User: I have an antibody Fv designed against a Peptidase M15A C-terminal domain-containing protein.

Target: MLEFKPGVSVDGIKKEIITIICFLGYVFESMGKPLVITSCTDGKHMKGSKHYSGNAIDIRSRHLTKKEIDSLISRFKFWFDKDYDIVLEKDHIHVEYDPH

Starting design: VH: EVQLQQSGAELVRPGASVKLSCTTSGFDITDIIVHWVKQRPEQGLEWIGRLFAPLNLIKYDPKFQGKATITVDTSSNTAYLHLSSLTSEDTAVYYCDGQIFVTYDNYWGPGTSVTVSS VL: DIVMTQSPSSLTVTTGEKVTMTCKSSQSNYDEGTKENWITWYQQKPGQSPKLLIYWVSNRDSGVPDRFTGSGSGTDFTLSISGVQAEDLAVYYCQNQGYTQHTFGAGTKLELK

Predicted starting complex, target first:
Amino acid sequence: MLEFKPGVSVDGIKKEIITIICFLGYVFESMGKPLVITSCTDGKHMKGSKHYSGNAIDIRSRHLTKKEIDSLISRFKFWFDKDYDIVLEKDHIHVEYDPH
Amino acid sequence: EVQLQQSGAELVRPGASVKLSCTTSGFDITDIIVHWVKQRPEQGLEWIGRLFAPLNLIKYDPKFQGKATITVDTSSNTAYLHLSSLTSEDTAVYYCDGQIFVTYDNYWGPGTSVTVSS
Amino acid sequence: DIVMTQSPSSLTVTTGEKVTMTCKSSQSNYDEGTKENWITWYQQKPGQSPKLLIYWVSNRDSGVPDRFTGSGSGTDFTLSISGVQAEDLAVYYCQNQGYTQHTFGAGTKLELK
Repeated sequence: MLEFKPGVSVDGIKKEIITIICFLGYVFESMGKPLVITSCTDGKHMKGSKHYSGNAIDIRSRHLTKKEIDSLISRFKFWFDKDYDIVLEKDHIHVEYDPH
Repeated sequence: EVQLQQSGAELVRPGASVKLSCTTSGFDITDIIVHWVKQRPEQGLEWIGRLFAPLNLIKYDPKFQGKATITVDTSSNTAYLHLSSLTSEDTAVYYCDGQIFVTYDNYWGPGTSVTVSS
Repeated sequence: DIVMTQSPSSLTVTTGEKVTMTCKSSQSNYDEGTKENWITWYQQKPGQSPKLLIYWVSNRDSGVPDRFTGSGSGTDFTLSISGVQAEDLAVYYCQNQGYTQHTFGAGTKLELK
């Protein structure tokens, strides 16, 4: 149930993001919904974006209920500590590896 | 029906080890996060750690690092809590709590009583 | 570490009264991503396992009566029971579901006079 929006590039993706994708794959499978990656190393982002270094992904959220989004973010934050960020935006979720 | 089953009461000596089990019924252990929680007499609930079985991801509260070890056997739908070097402070009821990803619903096991006595 | 401080430690009330108990977090558990505070309330009746009442500050779990109301923001959270009934006798625990650990408060014991 892993899908990529047309035009998404994973060239240069880092292993930390691959682990995130695997974890999210299990979460979405348990919900019976597709994990859809909408951006990785492709597209235009702000200067210094973790997308450009393969340290971020955007995933689709519009097919999820509020309760499902809340659950997803809670589970992510428990497993992936202060070196990882997850942010709900208007119609997608942004996830990045940003070690301090 | 969705249930968590836990192993029976343990009476053990100080310095010994004990291995507690938590088995899912009515669902696969890989579909939930399993939490372990300690409750001493006259005290509240203490979170020990959690397990995500498919990726063998385990997190412990720092207070339980070195005391508790969580393992899983997915083929038997069973999670384990191993407690080492037991002292009177380890006398408690130990719960497993299964949390469904989709609904936030929790399904608590009945608890296993551990008594550390000389 | 995040400390969850519940007060009072016990309450003695008469059926039909309104009860309010509080839970204070030593650090914010506000999540910028979800715009929510990750506070959960449990009910534990004598001899039973804990049962989920309220998740994310104010959302009642399925089958939880309307008389249970969760509220709060920042570091201060409240569980209220309007019109306490005999079956509400329990210890009530709040829990922080923060980044690296889940911390429980010490509980508030509800008793009837």

How does it sit?

Advisor: It lies against a largely helical surface. VH CDR2 covers target Phe23, Tyr26, Phe78 and Trp79, VH CDR3 reaches target Ser30 and Arg75, and VL meets target Ser74, Lys77 and Phe78. All structures and binding outcomes here are predictions, with no experiment behind them. Binder residues are marked VH or VL and numbered sequentially along each chain. The best design so far is the parent sequence.

User: For binding, is VL Tyr99Arg an upgrade or a downgrade?

Advisor: A predicted downgrade. The tyrosine rests against target Lys77 and hydrogen-bonds to it. The variant has no reliable pose, but placing arginine near that lysine plausibly causes charge repulsion.

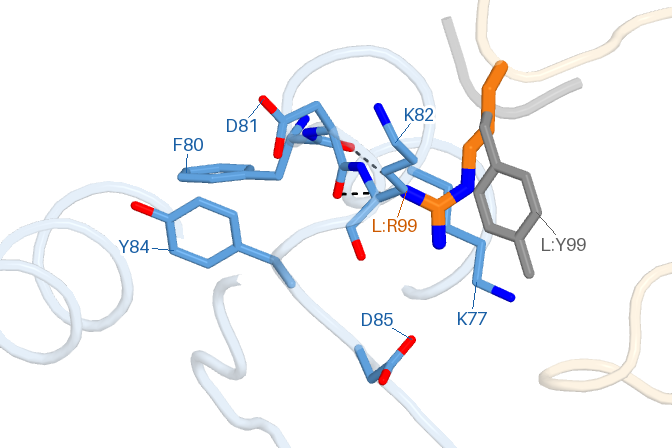
VL Tyr99Arg near target Lys77 and Asp81, with the old side chain gray, the new one orange and target residues blue. The close-ups each come from a single predicted structure, whose polar contacts are dashed; only those that persist from model to model count as bonds in the text.

User: Is VL Trp56Tyr worse at binding the target than the parent sequence?

Advisor: Yes, it is predicted to be worse. This CDR2 tryptophan has no consistent target contact in the starting design, and the variant's placement is uncertain, so contacts don't explain the loss.

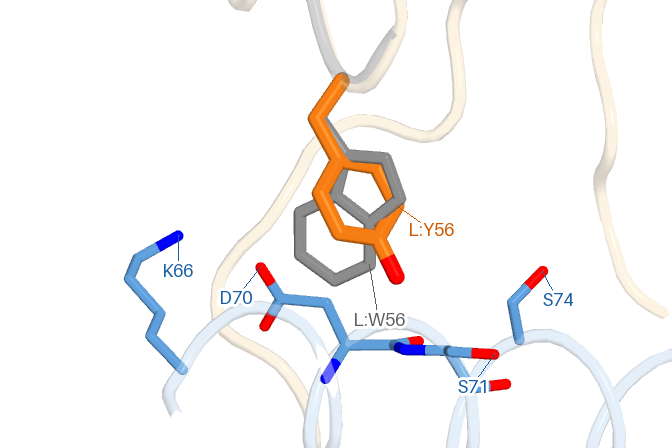
VL Trp56Tyr, overlaid on the earlier pose, near target Asp70 and Ser71.

User: Would VL Asp31Gln with VL Trp38Leu bind better or worse?

Advisor: Worse, by prediction, so the starting design stays. The pair removes the aspartate's salt bridge to target Lys77 and the ring lying against target Ser74. The variant cannot be placed confidently, and either loss could be responsible.

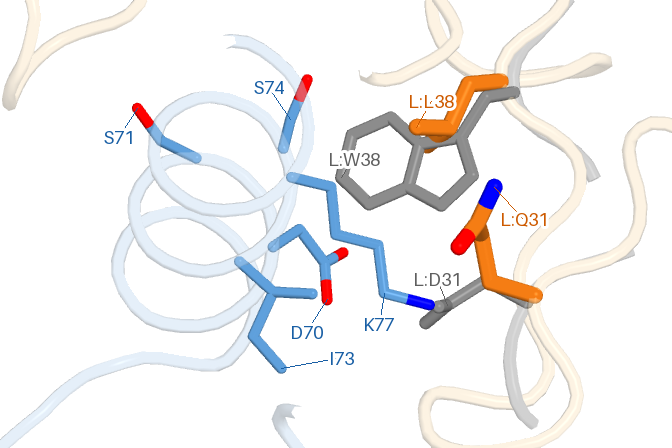
VL Asp31Gln and Trp38Leu, overlaid on the earlier pose, near target Ser74 and Lys77.

User: Does VH Ile33Glu still hold onto the target as well as before?

Advisor: Yes, and far better in the prediction, so it joins the parent sequence. In CDR1, isoleucine only touches target Trp79. Glutamate keeps that contact, hydrogen-bonds to the tryptophan and forms a salt bridge with target Arg75, apparently satisfying polar groups that a hydrocarbon cannot. Nearby, VH Phe52 gains contact with target Val27 and VH Lys59 bonds to the backbone of target Phe78, although VH Arg50 now sits near the like-charged target Arg75.

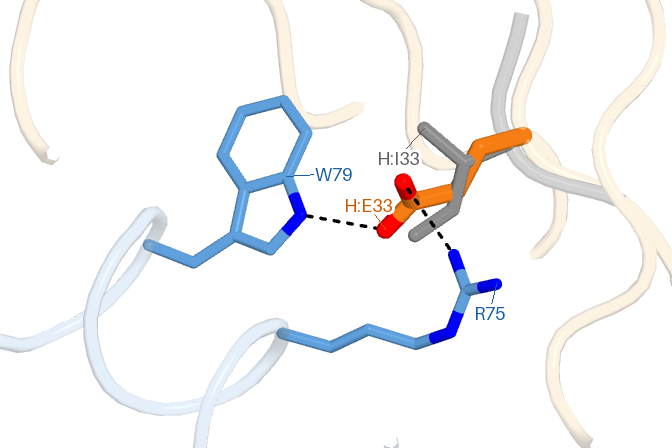
VH Ile33Glu with target Arg75 and Trp79.

User: Is VH Pro54Tyr worse at binding than this parent sequence?

Advisor: Yes, far worse as modelled. Both residues contact target Tyr26, and VH Thr30 gains a backbone hydrogen bond to it. However, VH Leu55 loses target Tyr26 and VH Phe52 loses target Val27. The compact, rigid proline may shape CDR2 so that its neighbours can pack.

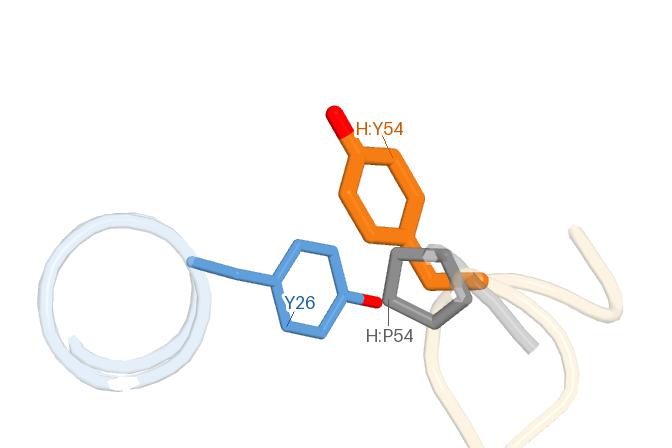
VH Pro54Tyr beside target Tyr26.

User: How does predicted affinity change with VH Arg50Lys plus VH Ile58Val?

Advisor: It holds steady, and the pair is not kept. Lysine avoids the close approach to target Arg75, stays against target Trp79, and trades packing on target Phe78 for a bond to its backbone. VH Trp47 and Lys59 lose that phenylalanine while VL Trp38 gains it, so the changes may cancel. VH position 58 only grazes target Trp79 either way.

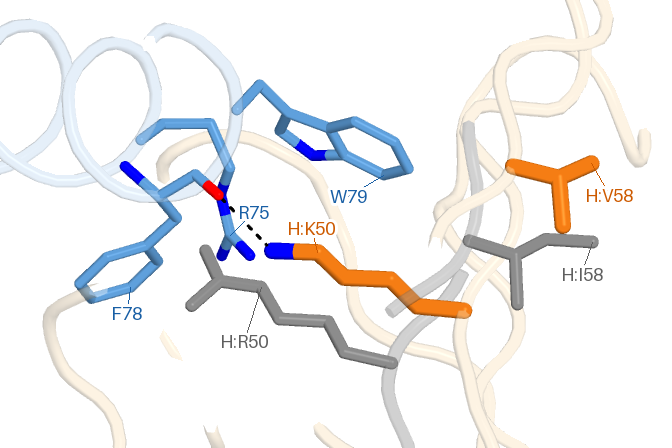
VH Arg50Lys and Ile58Val with target Arg75, Phe78 and Trp79.

User: Is VH Gln99Glu with VL Gly33Thr an upgrade or a downgrade?

Advisor: A predicted upgrade, and both enter the parent sequence. The glutamine scarcely reaches target Arg75, whereas glutamate forms a salt bridge with it. The glycine has no stable contact, whereas threonine lies against target Ile73 and hydrogen-bonds to target Lys77. Both look suited to this basic helix, but the round cannot separate their contributions.

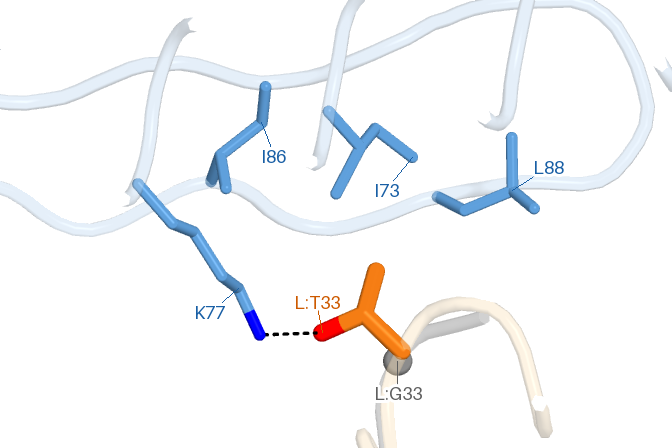
VL Gly33Thr near target Ile73 and Lys77.

User: Is VH Ile58Leu with VL His102Ser worse at binding the target?

Advisor: No, it is predicted to be equivalent, and the parent sequence stays. VH position 58 remains marginal to target Trp79. Serine gives up the histidine's contact with target Phe78, and VL Trp56 loses target Ser71. New packing of VL Thr33 and Trp38 against target Lys77 may compensate.

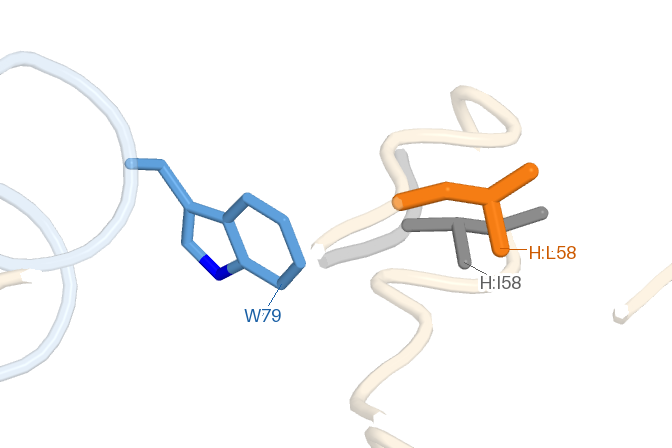
VH Ile58Leu near target Trp79.

User: Would VH Pro54Tyr together with VH Phe101Leu bind better or worse?

Advisor: Worse, as computed. Tyrosine still meets target Tyr26, but despite new backbone bonds to that residue, VH Phe52 and Leu55 lose the same contacts as before. In CDR3, leucine keeps most of the phenylalanine's contacts but misses target Val27. This round alone cannot assign the blame.

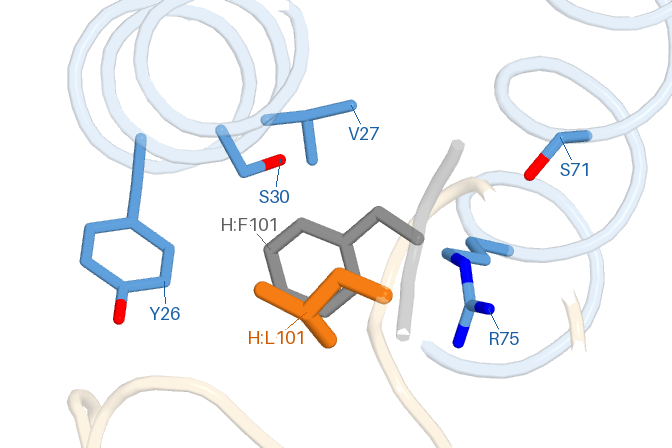
VH Phe101Leu among target Tyr26, Val27, Ser30 and Arg75.

User: With VH Pro54Tyr alone, does the current parent sequence hold on as well?

Advisor: No, it is expected to hold on less well. The contact with target Tyr26 persists, yet VH Leu55 again loses that ring and VH Phe52 loses target Val27. This substitution is enough to cause a loss, probably by disturbing its neighbours.

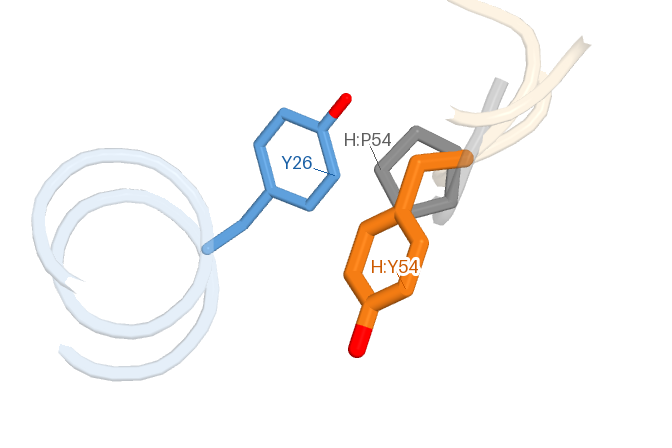
VH Pro54Tyr with target Tyr26.

User: Is VH Glu33Trp worse at binding?

Advisor: Yes, far worse in the prediction. Tryptophan touches target Phe23, Arg75 and Trp79 but forfeits glutamate's salt bridge and hydrogen bond. The backbone of VH Phe101 also loses its bond to target Arg75. With isoleucine also inferior, this site seems to reward charge pairing and hydrogen bonding over hydrophobic bulk.

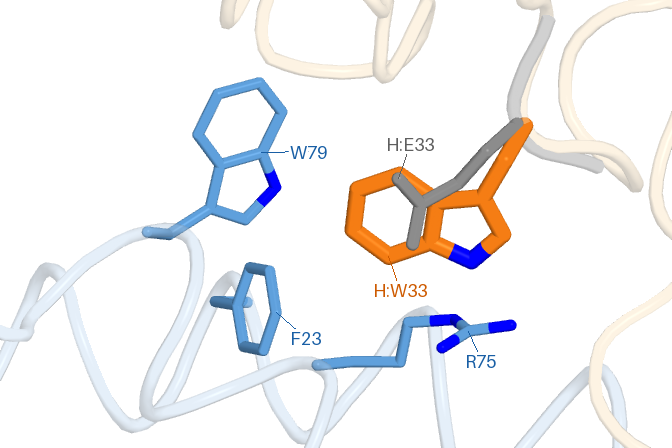
VH Glu33Trp with target Phe23, Arg75 and Trp79.

User: Describe the change in predicted affinity from VH Tyr104Met.

Advisor: It holds steady, and tyrosine stays. Methionine still lies against target Lys67, but lacks the tyrosine's bond to that backbone and its contact with target Ser71. Those interactions appear dispensable.

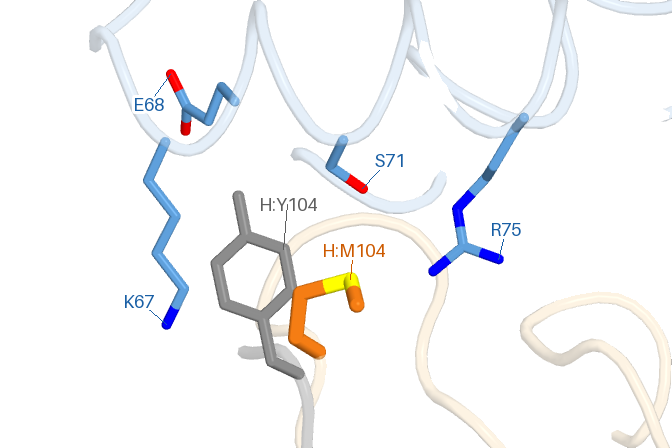
VH Tyr104Met near target Lys67 and Ser71.

User: Is VH Phe101Leu alone an upgrade or a downgrade?

Advisor: Neither; it is a predicted sideways move and is not kept. Leucine loses target Tyr26 and Val27 but still touches target Ser30 and Arg75, and its backbone still bonds to target Ser71 and Arg75. The ring seems optional, which points to VH Pro54Tyr as the cause of the earlier pair's loss.

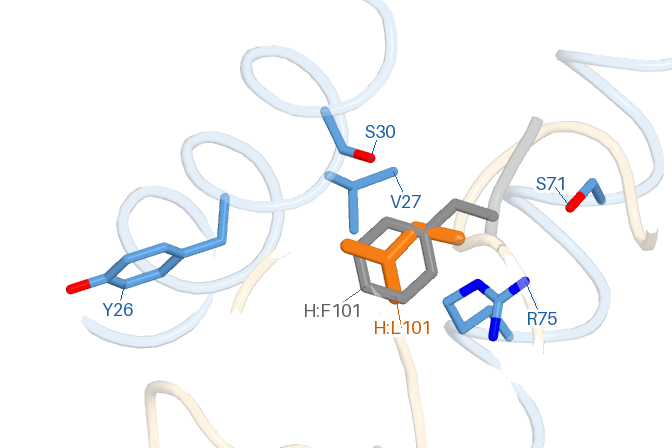
VH Phe101Leu with target Tyr26, Val27, Ser30, Ser71 and Arg75.

User: Is VL Tyr99Asp worse at binding than the parent sequence?

Advisor: No, it is computed to be equivalent, so nothing changes. Aspartate loses the tyrosine's packing against target Lys77 and forms no lasting salt bridge. That packing seems unnecessary in this parent sequence, where VL Asp31 and Thr33 also engage the lysine.

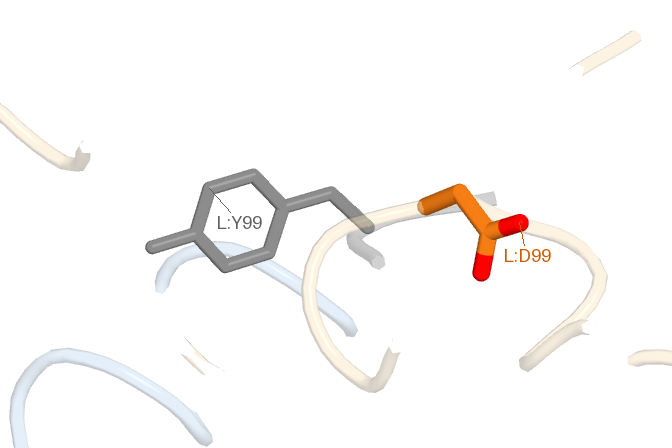
VL Tyr99Asp, with the old binder overlaid on the new pose and no target residue near enough to draw.

User: Would VH Phe52Thr bind better or worse?

Advisor: Worse, as modelled. The phenylalanine spans target Phe23, Tyr26, Val27 and Trp79. Threonine reaches only the tryptophan, and a new hydrogen bond there apparently cannot replace the hydrophobic coverage.

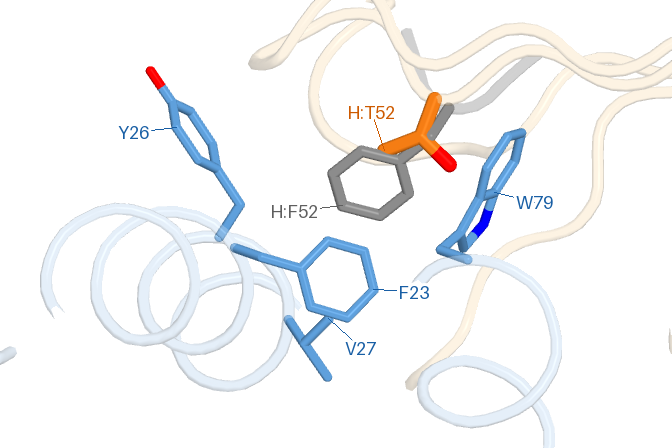
VH Phe52Thr with target Phe23, Tyr26, Val27 and Trp79.

User: Does VL Tyr99Ile still hold on as well?

Advisor: Yes, just as well by prediction, though it is not adopted. Isoleucine rests against target Lys77 as tyrosine does. Of the replacements here only arginine hurts, consistent with charge repulsion, although that result comes from an earlier parent sequence.

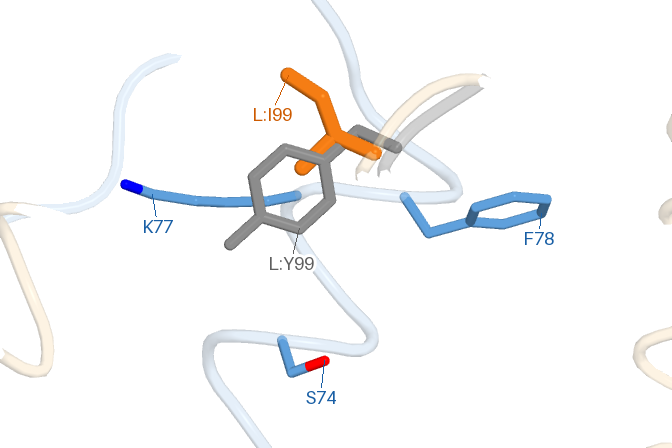
VL Tyr99Ile near target Ser74, Lys77 and Phe78.

User: Which design is best overall?

Advisor: The one carrying VH Ile33Glu, VH Gln99Glu and VL Gly33Thr. It is predicted to bind far better than the start, with a confidently modelled interface.

Final design: VH: EVQLQQSGAELVRPGASVKLSCTTSGFDITDIEVHWVKQRPEQGLEWIGRLFAPLNLIKYDPKFQGKATITVDTSSNTAYLHLSSLTSEDTAVYYCDGEIFVTYDNYWGPGTSVTVSS VL: DIVMTQSPSSLTVTTGEKVTMTCKSSQSNYDETTKENWITWYQQKPGQSPKLLIYWVSNRDSGVPDRFTGSGSGTDFTLSISGVQAEDLAVYYCQNQGYTQHTFGAGTKLELK

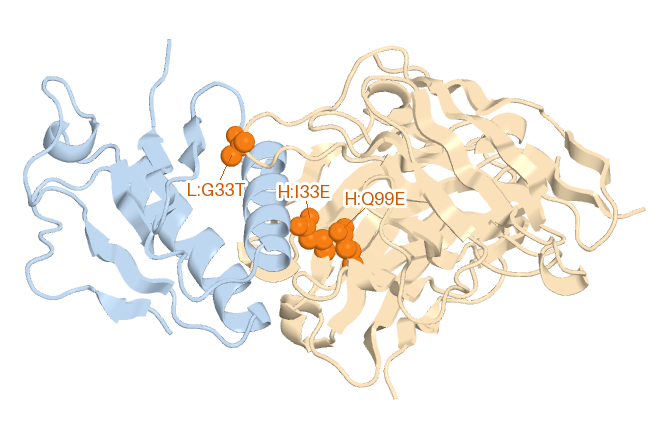
The final complex, with the target pale blue, the binder pale orange and side chains that differ from the start as orange spheres.

User: What does this target want from a binder?

Advisor: The predictions favor acidic partners for target Arg75, most clearly VH Glu33, which also bonds to target Trp79. They favor VH Glu99 and VL Thr33 as a pair, the threonine joining VL Asp31 at target Lys77. The hydrophobic patch of target Phe23, Tyr26, Val27 and Trp79 is best served by a broad nonpolar side chain such as VH Phe52, with VH Pro54 nearby. VH positions 101 and 104 tolerate leucine and methionine respectively, and VL position 99 accepts aspartate or isoleucine.

They disfavor hydrophobic residues at VH 33, threonine at VH 52 and tyrosine at VH 54. With less structural explanation, they also disfavor arginine at VL 99, tyrosine at VL 56, and replacing VL Asp31 and Trp38 together.